The target surface covered here is a broad stretch of helices and loops, with aromatic and aliphatic side chains flanked by charged ones. It belongs to a bacterial chain-length determining protein, possibly a single domain of it, and the binder is a helical miniprotein of 94 residues.

Target sequence: MDKAKIVQNLNALFKQRAEFYSYFDENIAKINNTEVFDFKNAKNLNPEEVYKQFYHFDYAIRKLLPAIYKAYEITDADLDKDF

Starting binder: SVEEILNLYKLTQRALDRLLKENPPDSPEEREEIRNRVDDVFMSALGLSVPTNEEIEEIYEKVKEIASEEFVALFEKYKALYDELVRLVEEENQ

The predicted pose of the binder on its target:
């Protein structure tokens, strides 16, 4: 029973994370038709620092995943998408 | 610079995703162990360690201070799901 709740939460979390990557790609300017973000010419407030803060939080989450996957016997079939 | 490190991290994550798809590890925990090794390198280059629970609350307060309303709303949803994950795991250990 606890595995099902964990899987549901993981899938929701990973979906929300994917929405962040879409947000960044849509709202941070890129250099000369490259995929390189141009934080200095972005019109968003503090885009470089916001991106850094996001990844710092993301780092905490990825640190938990191996132990969670092992403890709850998570397989790729359980997950709608990868983290 | 911070800008250069953040962009290199983004591009490296994409390259790693391709490599892991072409050469899948034996398990999802092994896959995330590999990704964590890359994360360790880039976070160290930024002078960052794995945040404590207190530091996560500080990240959230900083985001509310400096980010757009749209980003804050997205971050609140993401953090709420993280907080719930932590609570679920802690309940299992009672």
């Amino acid at each position: 029973m606890d595995k099902a709740k964990i899987v549901q939460n993981l899938n929701a979390l990973f979906k929300q994370r994917a929405e962040f990557y879409s947000y960044f790609d849509e709202n941070i300017a890129k250099i000369n038709n490259t995929e390189v973000f141009d934080f200095k010419n972005a019109k968003n407030l503090n885009p470089e620092e916001v991106y850094k803060q996001f990844y710092h939080f993301d780092y905490a989450i990825r640190k938990l995943l191996p132990a969670i996957y092992k403890a709850y016997e998570i397989t790729d079939a359980d997950l709608d998408k990868d983290f | 610079s911070v800008e250069e490190i953040l962009n290199l991290y983004k591009l490296t994550q994409r390259a790693l995703d391709r490599l892991l798809k072409e050469n899948p590890p034996d398990s999802p925990e092994e896959r995330e162990e590999i990704r964590n090794r890359v994360d360790d390198v880039f976070m160290s280059a930024l002078g960052l360690s794995v945040p404590t629970n207190e530091e996560i609350e500080e990240i959230y307060e900083k985001v509310k201070e400096i980010a757009s309303e749209e980003f804050v709303a997205l971050f609140e949803k993401y953090k709420a799901l993280y907080d719930e994950l932590v609570r679920l795991v802690e309940e299992e250990n009672q």

All structures and binding outcomes here are predictions from modelled interfaces, not measurements. Each mutant is built on and compared with the incumbent, the best design so far. Target residues are labelled as such, and all others are the binder's.

Q: What do you predict for complex formation with Y9H and K10R, both in helix 1?

A: It is predicted to be favoured. H9 rests on target Y55, as the tyrosine did. R10 keeps the lysine's contacts with target F37 and the backbone of target E35, and adds salt bridges to target D25 and E35. Arginine's broad charged tip plausibly suits this acidic pair, though H9 may also contribute. This mutant becomes the incumbent.

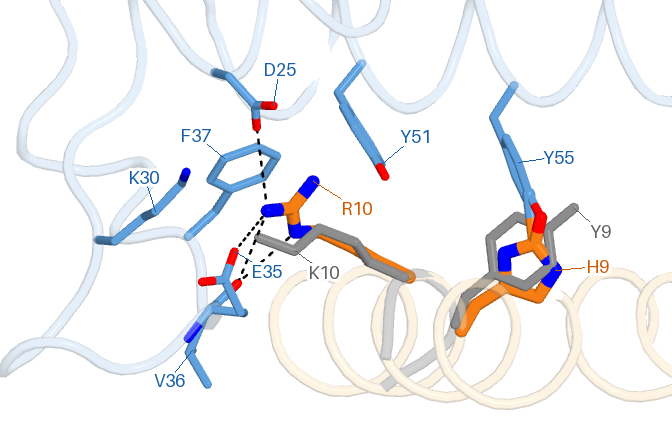
K10R and Y9H near target D25, E35 and Y55, with old side chains gray, new ones orange and target residues blue. These views use one predicted model apiece and draw its polar contacts as dashes; only those that persist from model to model count as bonds in the text.

Q: Would E33D in helix 2 and F71S in helix 4 hurt how the binder sticks?

A: Yes, they are predicted to hurt. Residue 33 still touches target P66. F71, however, packed against target F20, Y23, F24 and V50, while serine offers only a hydrogen bond to target Y23. Emptying that hydrophobic site is the likelier cost.

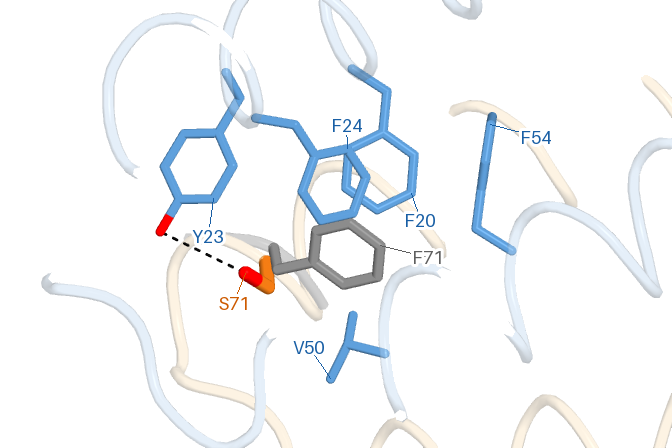
F71S beside target F20, Y23, F24 and V50.

Q: Should I56V in helix 3 with K79W in helix 4 be avoided?

A: Yes, predicted binding drops. Both positions touch target F57 before and after, so the large tryptophan finds no new partner. The contacts leave the loss largely unexplained.

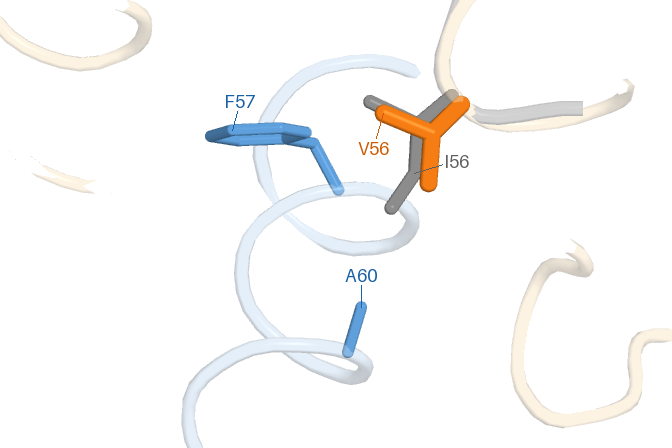
I56V next to target F57 and A60.

Q: Do L74N and F75H, neighbours in helix 4, weaken or strengthen binding?

A: They weaken it in the model. N74 still touches target F20 but loses leucine's packing on target Y23 and its backbone hydrogen bond to target Q16. H75 stays against target F20 and F57. Both changes put polar groups against aromatic rings, which probably prefer nonpolar cover.

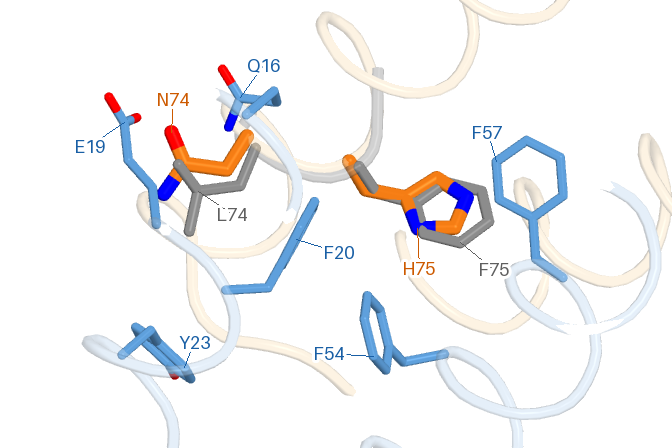
L74N and F75H among target Q16, F20, Y23 and F57.

Q: How does complex formation fare with N36D in helix 2 and V50A in the following loop?

A: It is predicted to be disfavoured. N36 donated a hydrogen bond to the backbone of target R62 and touched target K63. Aspartate has no side-chain donor and merely packs on target R62. A50 keeps target Y59 but no longer reaches target A60 or K63. Either loss could matter.

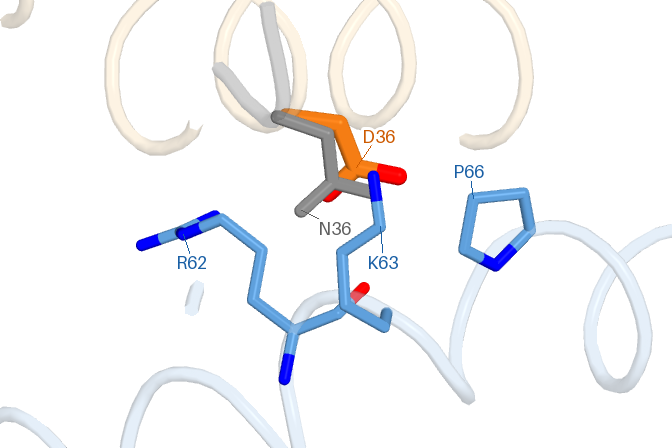
N36D near target R62, K63 and P66.

Q: Would D39N in helix 2 and F75Q in helix 4 hurt binding?

A: Yes, a loss is expected. Neutral N39 still packs on target Y59 but gives up the salt bridge to target R62. Q75 remains beside target F20 and F57 with a polar amide in place of a ring. The missing charge and the poorer hydrophobic match are both plausible causes.

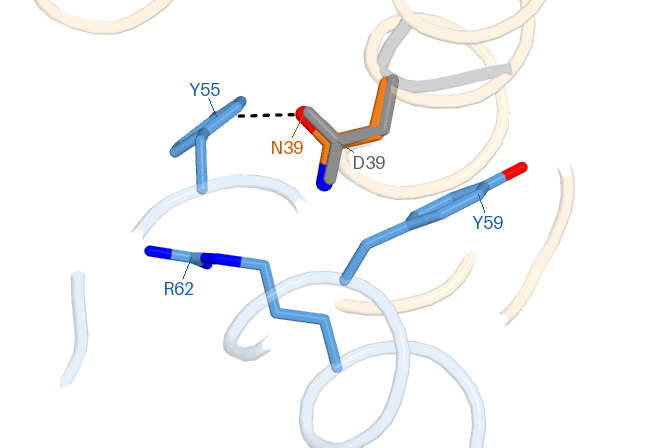
D39N with target Y55, Y59 and R62.

Q: Is F71W with E92K, both in helix 4, a pair to avoid?

A: Yes, modelled binding falls. W71 keeps the phenylalanine's partners and adds a hydrogen bond to target N44. K92 stays on target Y72 but trades contact with target M1 for a backbone hydrogen bond to target A71. These contacts do not explain the decline, although tryptophan may be too bulky.

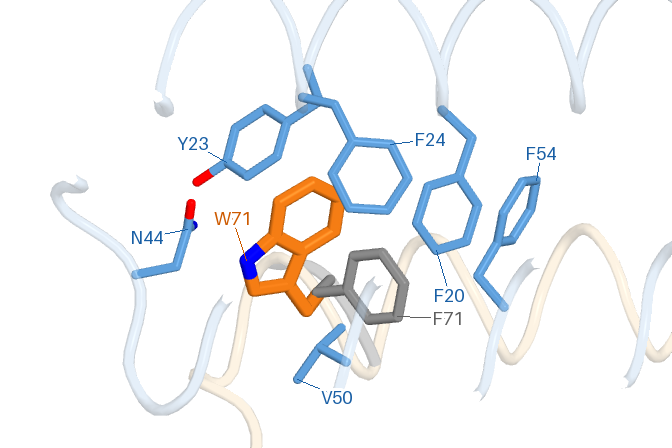
F71W among target F20, Y23, F24 and N44.

Q: Does binding weaken or strengthen with E29M in helix 2 and L74M in helix 4?

A: It is predicted to strengthen. M29 touches target P66 and K70, as glutamate did, but carries no charge. M74 retains leucine's contacts with target Q16, F20 and Y23 and also reaches target E19. Flexible, nonpolar methionine may settle better on either surface, so the credit cannot be divided. Both changes join the incumbent.

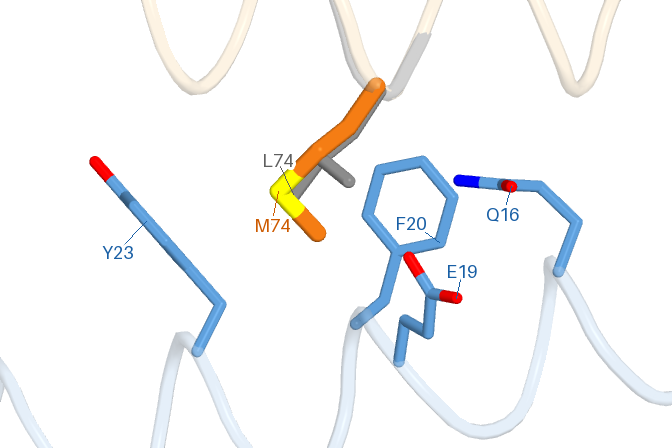
L74M alongside target Q16, E19, F20 and Y23.

Q: Predict the effect on complex formation of N7F in helix 1 and Y82L in helix 4.

A: The model disfavours it. N7 packed on target V36 and F37 and hydrogen-bonded to the latter's backbone, whereas phenylalanine keeps only target V36. L82 still touches target F57 and I61 with a smaller side chain. The lost hydrogen bond is a reasonable suspect.

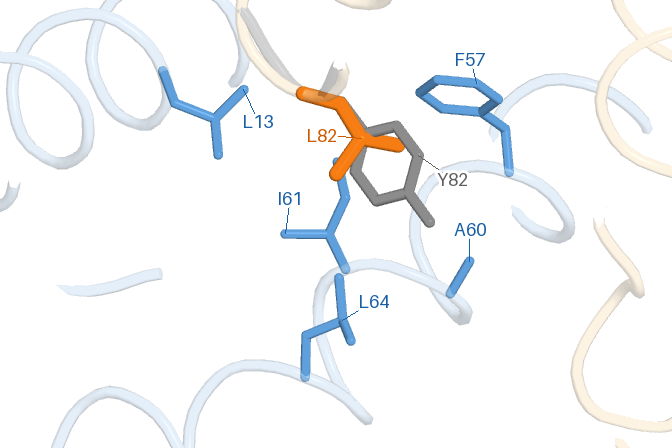
Y82L near target F57, I61 and L64.

Q: Would E70R and L85R, both in helix 4, hurt how the binder holds on?

A: Yes, they are predicted to hurt badly. R70 only grazes target Y23, on which glutamate packed. L85 nestled against target N9, L10 and I68, but arginine loses all of these and touches target L64 instead. Putting a charge into this largely hydrophobic site probably does most of the damage.

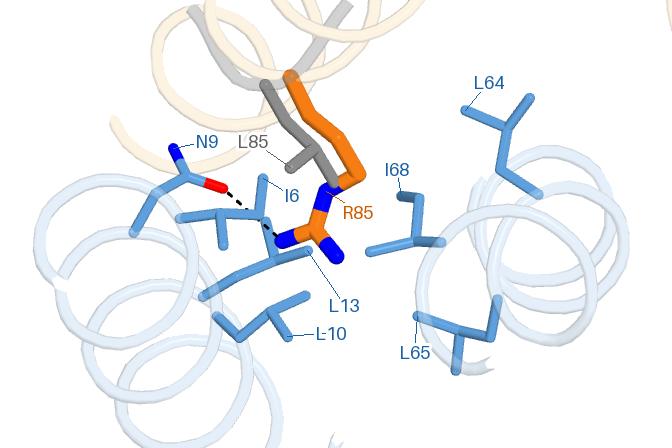
L85R among target N9, L10, L64 and I68.

Q: Should V2A in helix 1 with R35Q in helix 2 be avoided?

A: Yes, binding is computed to drop. Alanine hardly reaches target E48, which valine packed against. Q35 escapes the like charge of target R62 and hydrogen-bonds to it, but forfeits a salt bridge to target D82. Nearby R31 loses its bridge to that aspartate too, which may outweigh the relief.

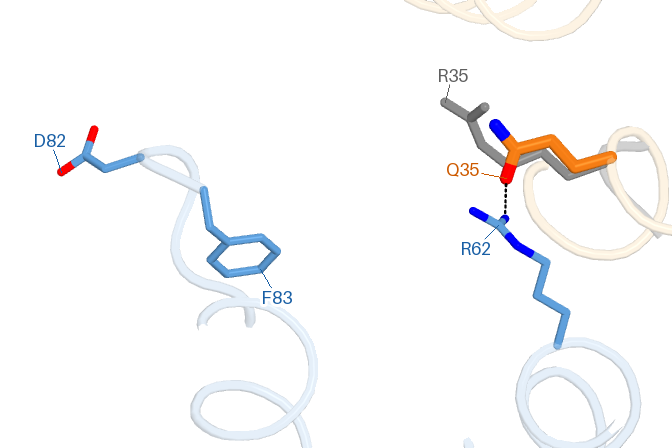
R35Q with target R62, D82 and F83.

Q: Do R31I in helix 2 and L81R in helix 4 weaken or strengthen binding?

A: They greatly weaken predicted binding. R31 formed salt bridges with target D76 and D82, while isoleucine makes no lasting contact. R81 hydrogen-bonds to target N9 but lays a charged side chain over target A12 and L13, where leucine sat. Both changes look costly.

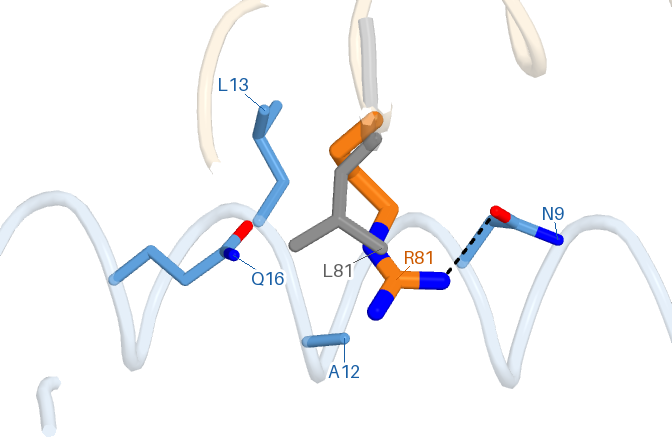
L81R beside target N9, A12 and L13.

Q: What happens to complex formation with M43I in helix 2 and E92Q in helix 4?

A: It is predicted to be about unaffected. I43 preserves nonpolar packing on target Y55 and Y59 and adds target H56. Q92 keeps target Y72 and leaves target D2. Both swaps seem tolerated, but the incumbent stays.

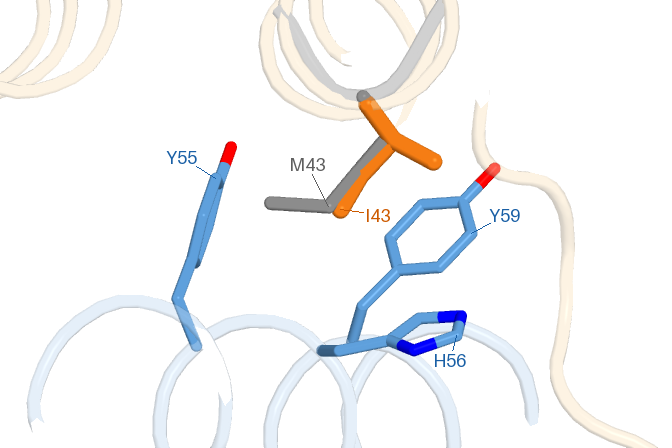
M43I against target Y55, H56 and Y59.

Q: Would V50L in the loop after helix 2 and F71L in helix 4 hurt binding?

A: Yes, that is the prediction. L50 adds target A60 to valine's contacts with target Y59 and K63. L71 keeps target F20, Y23 and V50 but falls short of target F24. Being hydrophobic may not be enough here without the ring's shape.

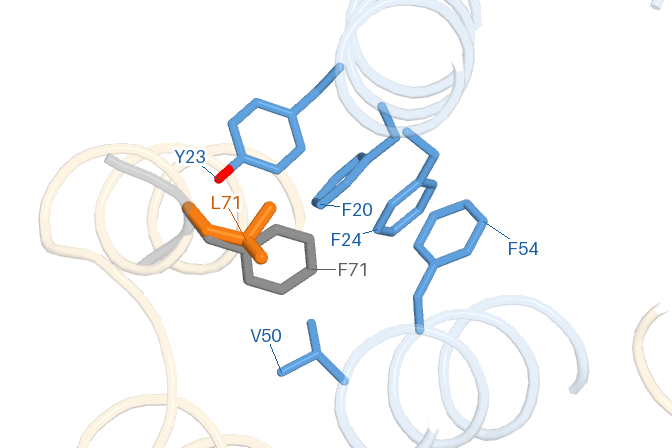
F71L facing target F20, Y23, F24 and V50.

Q: Should N36Q in helix 2 with Y78F in helix 4 be avoided?

A: Yes, expected binding drops. Q36 keeps the hydrogen bond to the backbone of target R62 and reaches target P66, but loses a hydrogen bond to target K63. F78 retains tyrosine's extensive packing and adds target F83, yet has no hydroxyl for target D58. Extra packing apparently cannot replace these polar links.

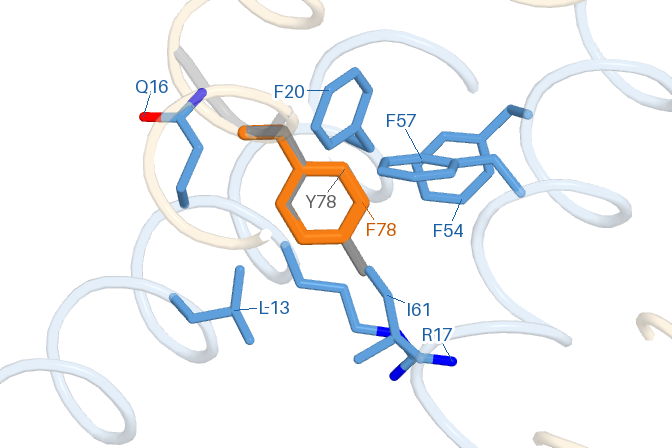
Y78F surrounded by target L13, R17, F20, F54, F57 and I61.

Q: Do D39E in helix 2 and F71Y in helix 4 weaken or strengthen binding?

A: They are modelled to weaken it. E39 still packs on target Y59 and R62 but loses the salt bridge to the arginine, so side-chain length seems to matter as well as charge. Y71 keeps the same partners, though its hydroxyl may sit poorly among them.

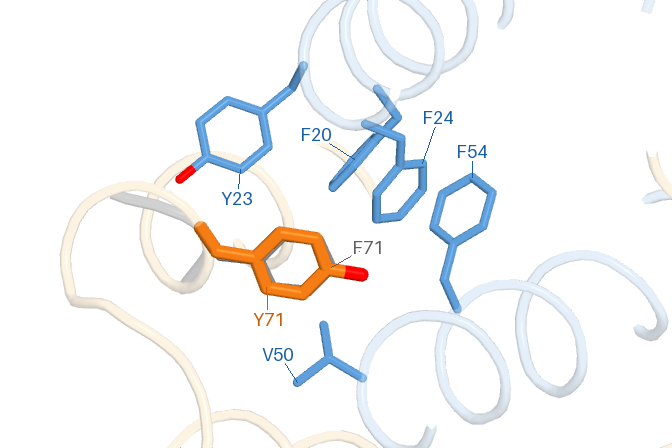
F71Y near target F20, Y23, F24 and V50.

Q: Predict how I56T in helix 3 and V89I in helix 4 affect complex formation.

A: It should remain about the same. T56 still touches target F57, and I89 still touches target I68. This tolerance hints that K79W was the larger problem in the earlier I56V mutant. The incumbent stays.

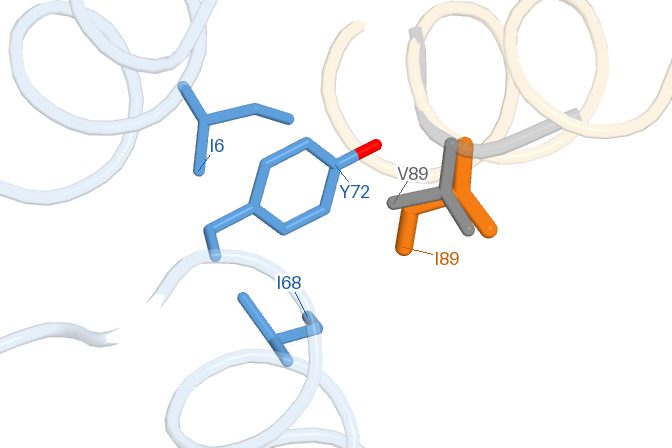
V89I near target I6, I68 and Y72.

The best design overall carries Y9H, K10R, E29M and L74M. It is predicted to bind far better than the starting binder, with a confidently modelled interface.

Final binder: SVEEILNLHRLTQRALDRLLKENPPDSPMEREEIRNRVDDVFMSALGLSVPTNEEIEEIYEKVKEIASEEFVAMFEKYKALYDELVRLVEEENQ

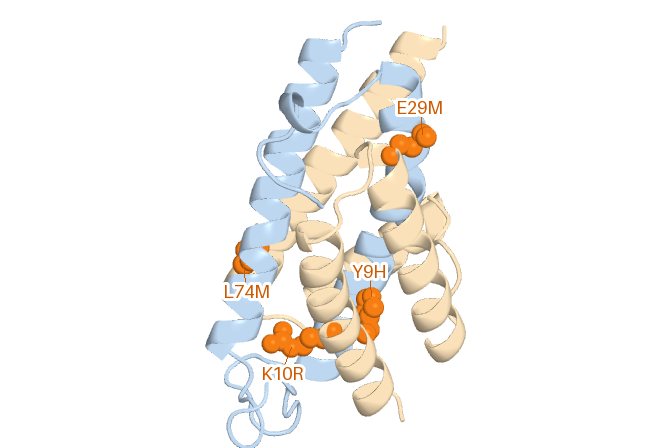
The final complex, with the target pale blue, the binder pale orange and side chains that differ from the start as orange spheres.

Since the changes came in pairs, preferences at single positions are inferences. Along helix 4, the predictions favour close hydrophobic packing: F71 in the cluster of target F20, Y23, F24 and V50, methionine beside it at 74, F75 on target F57, and leucines at 81 and 85 near target L13 and I68. Y78 both packs and hydrogen-bonds to target D58.

On helices 1 and 2, they favour well-placed polar partners: R10 for target D25 and E35, R31 for target D76 and D82, R35 for target D82, and the short D39 for target R62. Asparagines at 7 and 36 meet the target's backbone, while H9 and M29 accompany the predicted gains.

The predictions argue against arginine at 81 or 85, polar replacements at 74 or 75, and giving up those salt bridges or hydrogen bonds. Every mutant that replaced F71 or the binder's V50 also fared worse, whereas modest changes at 43, 56, 89 and 92 appear tolerated.